# Minibinder variants against a Mycoplasma HIT protein

The target was the histidine triad protein HIT from Mycoplasma.

Target sequence: MLEHNCVFCAISASLQSQSNLILEGKHTFVIPDIKPISKGHALVITKAHFQDLSSSPDEALAEAIALAKEYSKTLKAQDASIRGFNFVSNQGAKANQVVFHFHLHIIPRY

Starting binder sequence: VKERWENIEFFSDPESGMFALEVDLPGGFIVYIWVLSKDKEIIEKAKKIAEEIDKKREFKSPDEVREFALKLVEKYFPEGKHIYFAVEEVDR

Here is the predicted structure of the unmutated complex.
Amino acid sequence: MLEHNCVFCAISASLQSQSNLILEGKHTFVIPDIKPISKGHALVITKAHFQDLSSSPDEALAEAIALAKEYSKTLKAQDASIRGFNFVSNQGAKANQVVFHFHLHIIPRY
Amino acid sequence: VKERWENIEFFSDPESGMFALEVDLPGGFIVYIWVLSKDKEIIEKAKKIAEEIDKKREFKSPDEVREFALKLVEKYFPEGKHIYFAVEEVDR
Repeated sequence: MLEHNCVFCAISASLQSQSNLILEGKHTFVIPDIKPISKGHALVITKAHFQDLSSSPDEALAEAIALAKEYSKTLKAQDASIRGFNFVSNQGAKANQVVFHFHLHIIPRY
Repeated sequence: VKERWENIEFFSDPESGMFALEVDLPGGFIVYIWVLSKDKEIIEKAKKIAEEIDKKREFKSPDEVREFALKLVEKYFPEGKHIYFAVEEVDR
């Protein structure tokens, strides 16, 4: 379900016009983070609005992990200087969640 | 690209048409604003919203910040498009 005040819902509603779309699945998509903490920092985001990991359907979560795996392998193949990755999803304001639409950070480390 | 003035940071990706602003306020409040448009006038309106929030400065709660920001968004973007925001309260 899309929401009017959610930036990720708005991006999802216009995926066909996203010039920065990295990957797209049935339930999820991957875009760069606008405020990257490392080169290649990206987000896997559910197309439908689910507040967090716990409220997301298993099918969407499984695909999110599959896309994160695909993206990270592609980056490592293109850039041998990558030494590792963080995969992070924050749940709840006290865990630093700001946008309440499930997303998984993919953060290359060098 | 990153720019900063006053207590406002601006992040831009013109190729994707995504822009972000952050407003640091007293009391540990941060307002995050996202703009989904390549239109310079829309981006400038978003900057004015950030500047008005920064000028107000003092808020008693994150709900008060959200109410103020919502009124500004409705004023500048009555069609409810292009601009999105969230309010965070950080410790301290």

Nothing was measured at the bench; all structures and effects on binding were computed predictions.

## The sheet facing target Asn5, Val7 and Val98

The first design made p.Glu88Gln in binder strand 5, where the glutamate rested against target Val98. The predicted consequence was better binding, and this became the current lead. Gln88 kept the same contact, so the gain may have come from removing a charge beside a hydrophobic side chain.

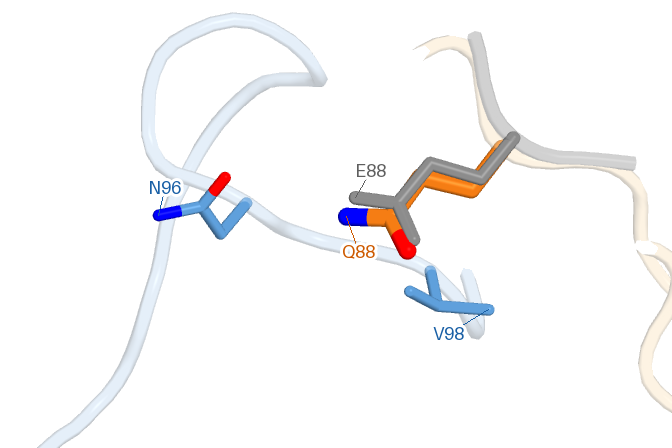
The p.Glu88Gln site, with the old side chain in gray, the new one in orange, and target Asn96 and Val98 in blue. In every panel, a dashed line is a polar contact in that particular model; some don't hold up in repeat predictions, and the text doesn't count them.

In p.Leu70Phe + p.Phe85Asp, binder Leu70 in helix 2 had no lasting target contact, while Phe85 in strand 5 grazed target Asn5. With the current lead as the baseline, the pair sharply lowered predicted affinity and was dropped. The contacts stayed similar and did not explain the loss. Either mutation might have disturbed the binder's fold, aspartate being a poor strand former.

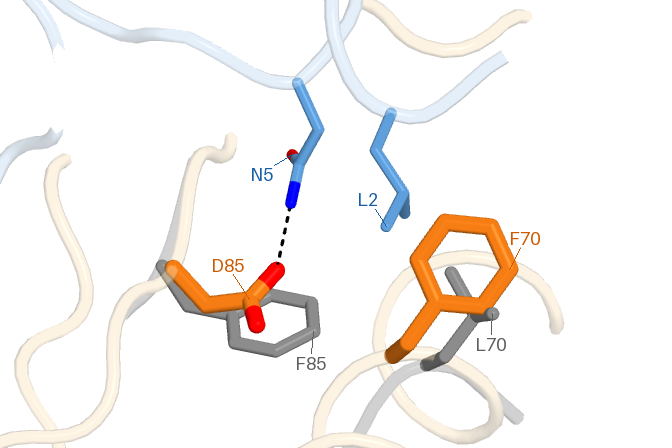
The p.Leu70Phe + p.Phe85Asp sites, with target Leu2 and Asn5.

Next, p.Trp34Met replaced a strand 4 ring that lay against target Val7 and Val99. It appeared highly detrimental to modelled binding and was discarded. Met34 reached only Val7, and binder Ala20 lost target Ile34. A slim, flexible chain probably could not span the valines as the broad indole had.

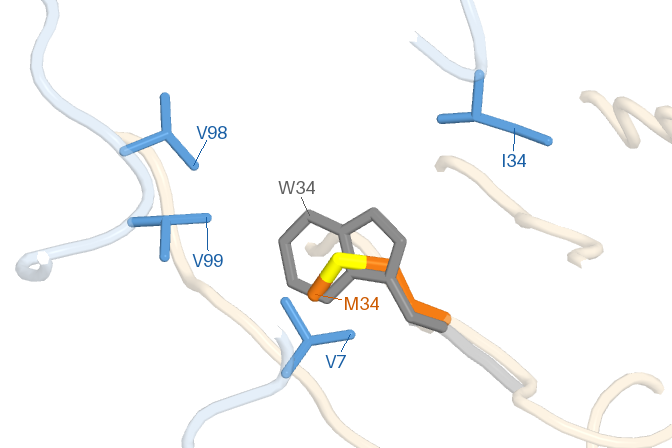
The p.Trp34Met site among target Val7, Ile34, Val98 and Val99.

## The target helix and the patch around Ile34

The design p.Asp13His + p.Tyr84Asn changed binder Asp13 in strand 2, which brushed target Asn20 and Ile34, and Tyr84 in strand 5, which covered target Asn5, Cys6, Val7 and Ala10. What it did to predicted binding was reduce it, and the lead stood. His13 settled against Asn20, but Asn84 held only Cys6 and Val7, and binder Leu36 lost Val7. The missing ring was a plausible cause, although neither mutation was tested alone.

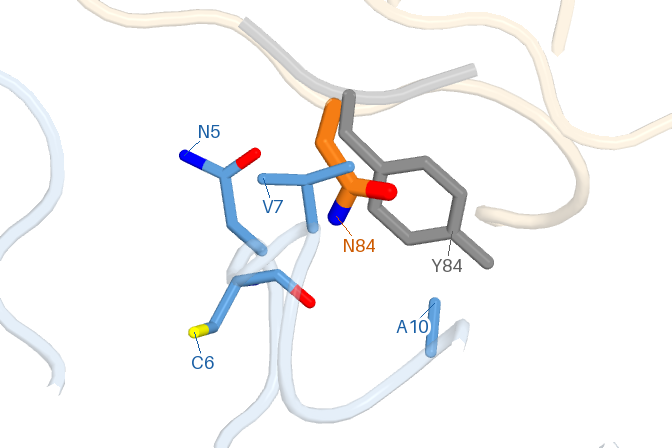
The p.Tyr84Asn site beside target Asn5, Cys6, Val7 and Ala10.

In p.Asp13Ser + p.Leu36Asn, the same lightly engaged aspartate changed along with binder Leu36, which reached from strand 4 to Val7, Ala10 and Ile11 on the target helix. The pair amounted to a predicted downgrade and was not kept. Asn36 made no stable contact, and Ser13 only skimmed target Ile34. Binder Ser16 lost target Asn20, while binder Met18 gained Val7. A polar amide presumably suited this hydrophobic patch poorly.

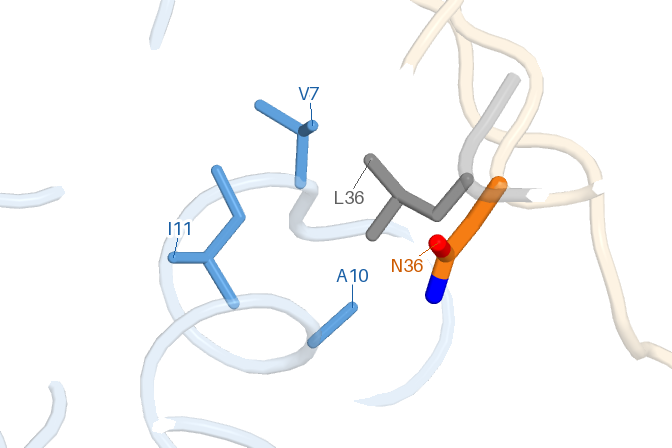
The p.Leu36Asn site opposite target Val7, Ala10 and Ile11.

The design p.Leu36Ala + p.Leu70Met shortened that helix-facing leucine and altered binder Leu70, outside the interface. The affinity prediction was a steep decline from the current lead, which stayed. Neither new residue held the target. Alanine was probably too short to reach the helix, though position 70 may have contributed.

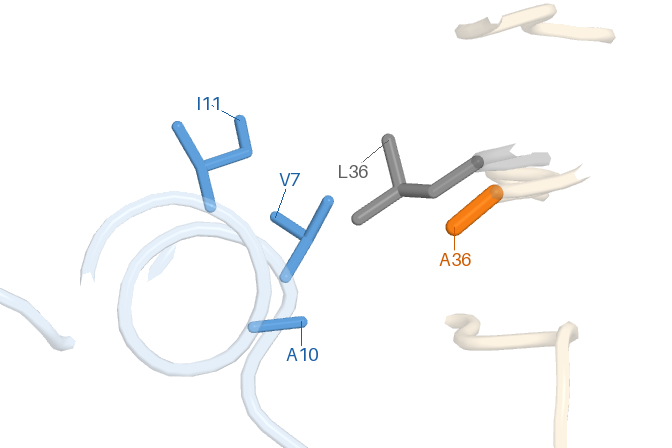
The p.Leu36Ala site with target Val7, Ala10 and Ile11.

In p.Ala20Leu + p.Pro62Tyr, binder Ala20 in strand 3 touched target Ile34, while Pro62 in helix 2 had no regular target partner. Here the computed consequence was improved binding, and both mutations entered the lead. Leu20 still met Ile34, and Tyr62 stayed off the target. Leucine may have filled the space against Ile34 more fully, but replacing a helix proline could also have helped the fold.

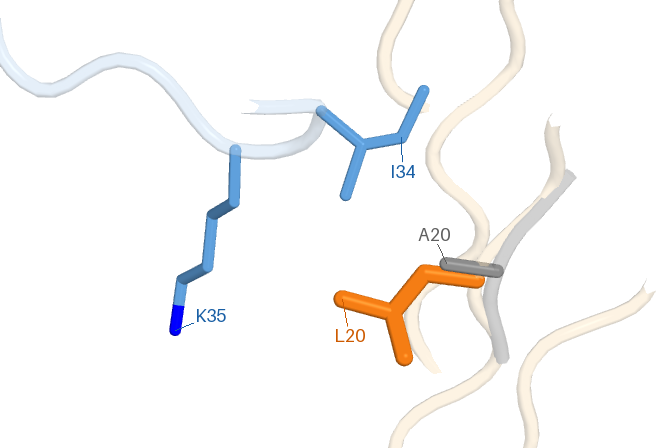
The p.Ala20Leu site near target Ile34 and Lys35.

The design p.Asp13Ser + p.Tyr84Ile returned to the binder aspartate near target Asn20 and Ile34 and the tyrosine over target Asn5, Cys6, Val7 and Ala10. Against the current lead, it greatly lowered predicted affinity and was set aside. Ile84 missed Ala10, and binder Leu36 lost Val7 and Ala10. Ser13 remained marginal, and packing against Asn20 passed from binder Ser16 to Glu15. Hydrophobicity alone seemed insufficient at position 84, where the ring may also have helped seat Leu36.

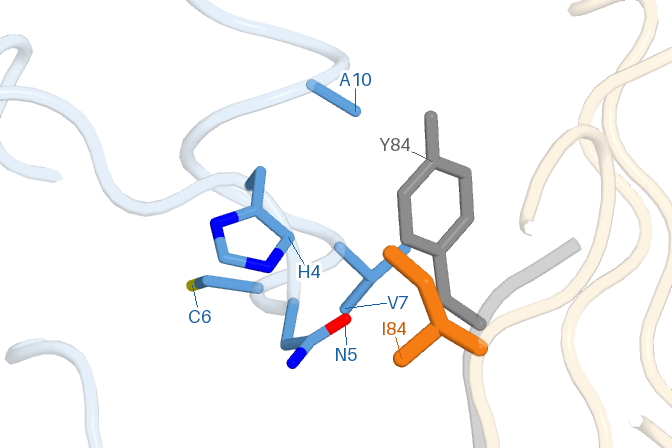
The p.Tyr84Ile site alongside target His4, Asn5, Cys6, Val7 and Ala10.

On its own, p.Leu36Pro replaced the binder leucine lying on target Val7, Ala10 and Ile11. It appeared severely detrimental in the prediction and was rejected. Pro36 kept none of those contacts, like asparagine and alanine before it. Proline also lacks a backbone NH and may have distorted the strand.

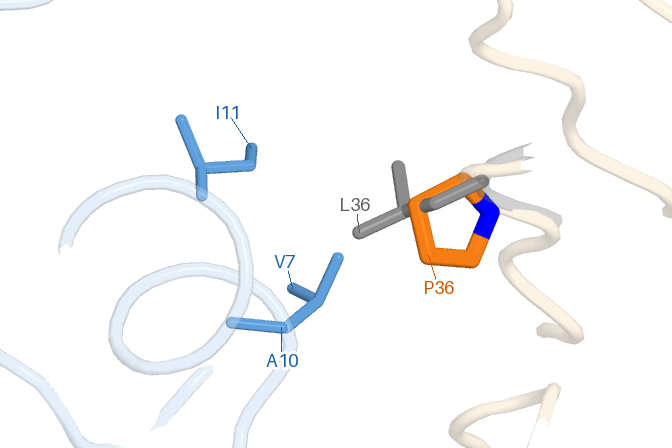
The p.Leu36Pro site facing target Val7, Ala10 and Ile11.

## The binder loops and neighbouring strands

The mutation p.Gly80Pro altered a binder loop residue with no persistent target contact. What it did to predicted binding was essentially nothing, so the lead retained glycine. Pro80 did not engage the target either, and the loop apparently tolerated a stiffer residue.

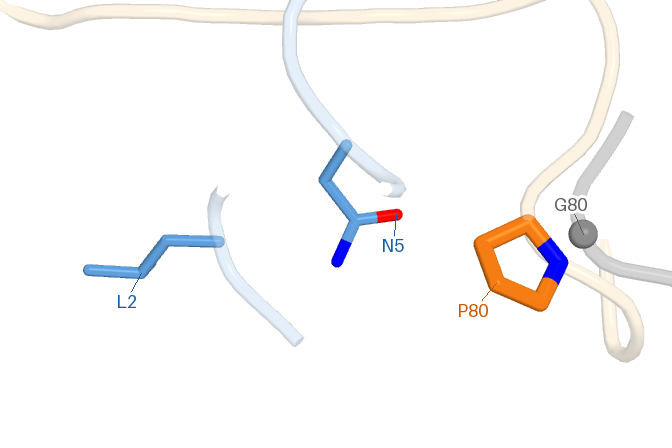
The p.Gly80Pro site, with target Leu2 and Asn5.

In p.Glu15Asp + p.Phe19Ser, binder loop residue Glu15 made a backbone hydrogen bond to target Ser19, while binder Phe19 in strand 3 had no firm target contact. The pair counted as a predicted upgrade and was carried forward. Asp15 preserved the bond, and binder Ser16 added its own backbone bond to target Ser19, although a salt bridge from binder Asp91 to target Lys94 disappeared. The loop may have sat better, through either mutation or both.

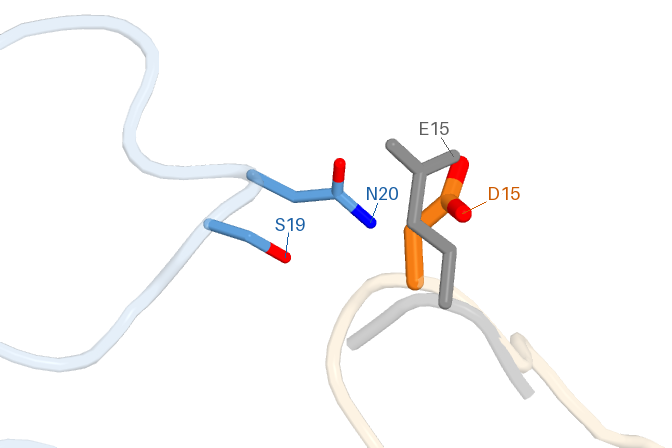
The p.Glu15Asp site next to target Ser19 and Asn20.

The design p.Asp13Asn + p.Tyr32Ile changed the binder aspartate grazing target Asn20 and Ile34, and a strand 4 tyrosine resting on target Val98. The affinity prediction showed a large decline, and the lead was unchanged. Ile32 still touched Val98, Asn13 only brushed Ile34, and binder Leu20 gained target Lys35. However, binder Met18 lost Ile34, and the backbone bonds from binder Ser16 to target Ser19 and binder Phe85 to target Asn5 vanished. Such scattered losses suggested a shift in docking, attributable to neither mutation alone.

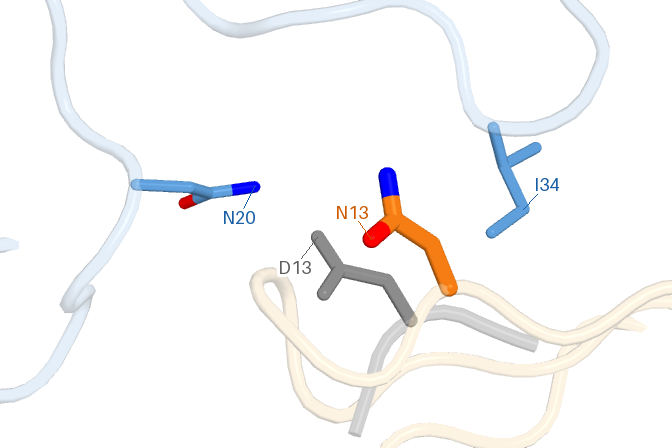
The p.Asp13Asn site by target Asn20 and Ile34.

With p.Phe85Tyr, a hydroxyl was added to the binder residue that by now packed against target Asn5 and hydrogen-bonded to it through the backbone. Predicted binding held, and the lead kept phenylalanine. Tyr85 preserved both interactions, and binder Asp91 regained its bridge to target Lys94. The hydroxyl seemed to add little.

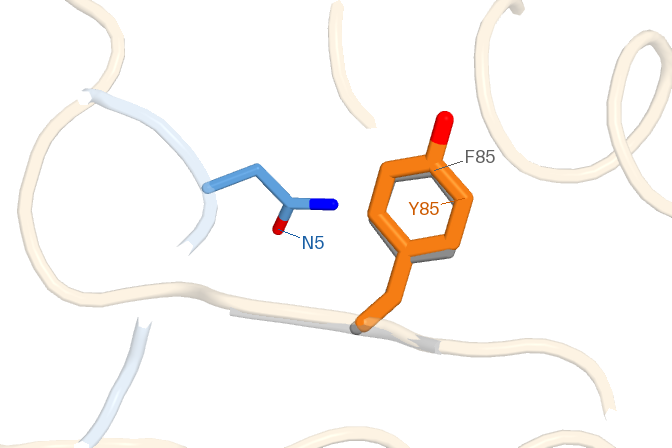
The p.Phe85Tyr site with target Asn5.

## Around target Ile34 and Val99

In p.Asp13Gln + p.Ala86Leu, both original binder residues made only glancing contacts, Asp13 with target Asn20 and Ile34, and Ala86 in strand 5 with target Val98. Relative to the current lead, the pair lowered computed affinity and was dropped. Gln13 hydrogen-bonded to target Asn20 and the Asp33 backbone and leaned on Ile34, while Leu86 met target Val98 and Val99. Binder Ser16 also bonded to Asn20, and the bridge to target Lys94 returned. Yet binder Met18 lost Ile34, and binder Ser16 and Phe85 again lost their backbone bonds. The larger side chains may have gained contacts by displacing more valuable ones.

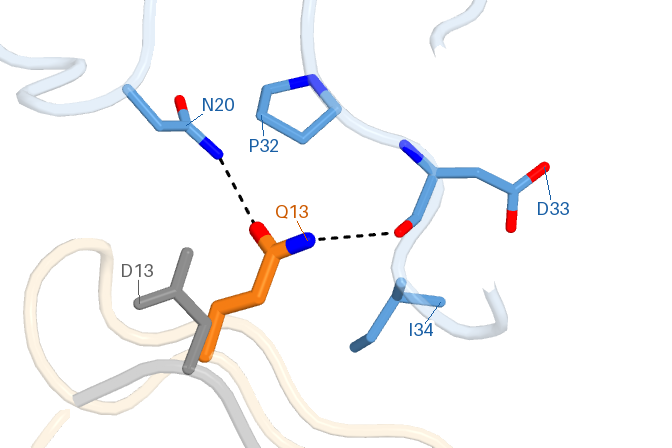
The p.Asp13Gln site among target Asn20, Pro32, Asp33 and Ile34.

The design p.Asp15Glu + p.Trp34Tyr reverted the loop residue bonded to target Ser19 and changed the ring spanning target Val7 and Val99. It appeared detrimental to predicted binding and was not adopted. Both new residues kept those contacts, but binder Ser16 lost its backbone bond to target Ser19. The longer glutamate may have unsettled the loop, or the smaller ring may have covered the valines less fully.

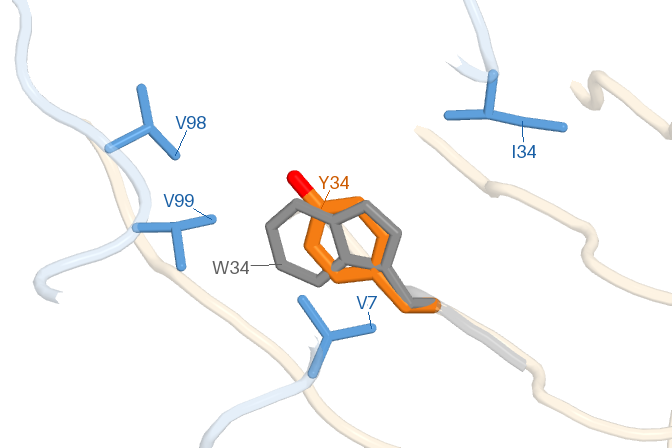
The p.Trp34Tyr site with target Val7, Ile34, Val98 and Val99.

In p.Met18Ile + p.Arg92Glu, binder Met18 in strand 3 lay against target Ile11 and Ile34, while the terminal Arg92 sat near the similarly positive target Lys94. The pair did essentially nothing to modelled binding, and the lead remained. Ile18 kept both partners, Glu92 found no stable one, and binder Asp91 again bridged to Lys94. Isoleucine seemed adequate and the charges unimportant, although opposing effects could have cancelled.

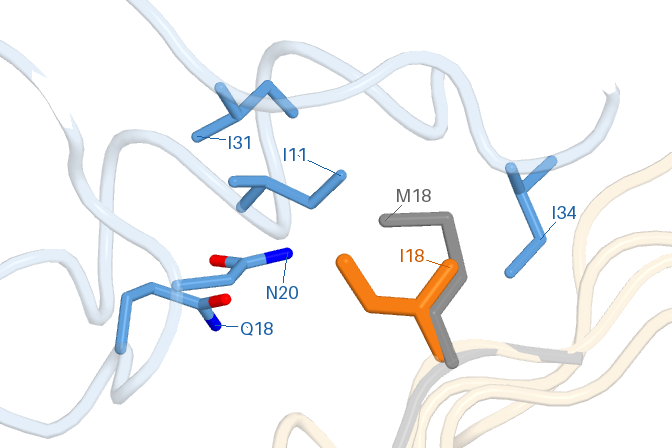
The p.Met18Ile site near target Ile11, Ile31 and Ile34.

## The interface as a whole

The best design carried p.Glu15Asp + p.Phe19Ser + p.Ala20Leu + p.Pro62Tyr + p.Glu88Gln. It was predicted to bind far better than the start, with a confidently modelled interface.

Final binder sequence: VKERWENIEFFSDPDSGMSLLEVDLPGGFIVYIWVLSKDKEIIEKAKKIAEEIDKKREFKSYDEVREFALKLVEKYFPEGKHIYFAVQEVDR

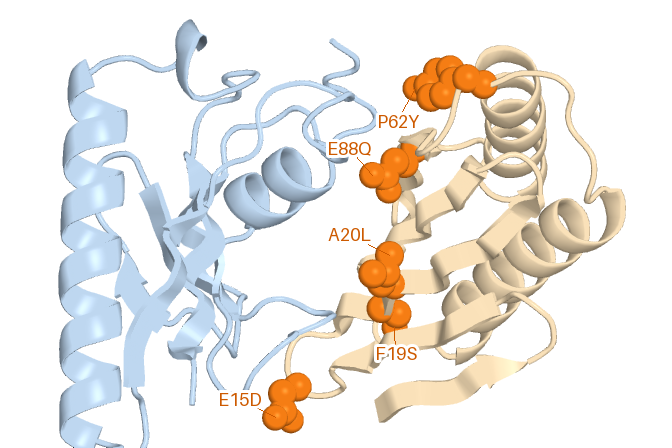
The final complex, with the target in pale blue, the binder in pale orange, and side chains differing from the start as orange spheres.

The predictions favored large hydrophobic side chains on the binder's sheet: Trp34 across target Val7 and Val99, and Leu36 and Tyr84 against the target helix. Nonpolar residues at binder positions 18 and 20 suited target Ile34, while binder Tyr32 and a neutral Gln88 suited target Val98. Backbone bonds from binder Asp15 and Ser16 to target Ser19, and from binder Phe85 to target Asn5, accompanied the best result. Binder Phe11 and Glu22 met target Lys35, the latter through a salt bridge, but were never varied.

The predictions most clearly disfavored methionine at binder position 34 and proline at 36. Paired mutations also argued, less directly, against small or polar residues at 36, against losing the rings at 32, 84 or 85, and against adding contacts at the expense of existing backbone bonds.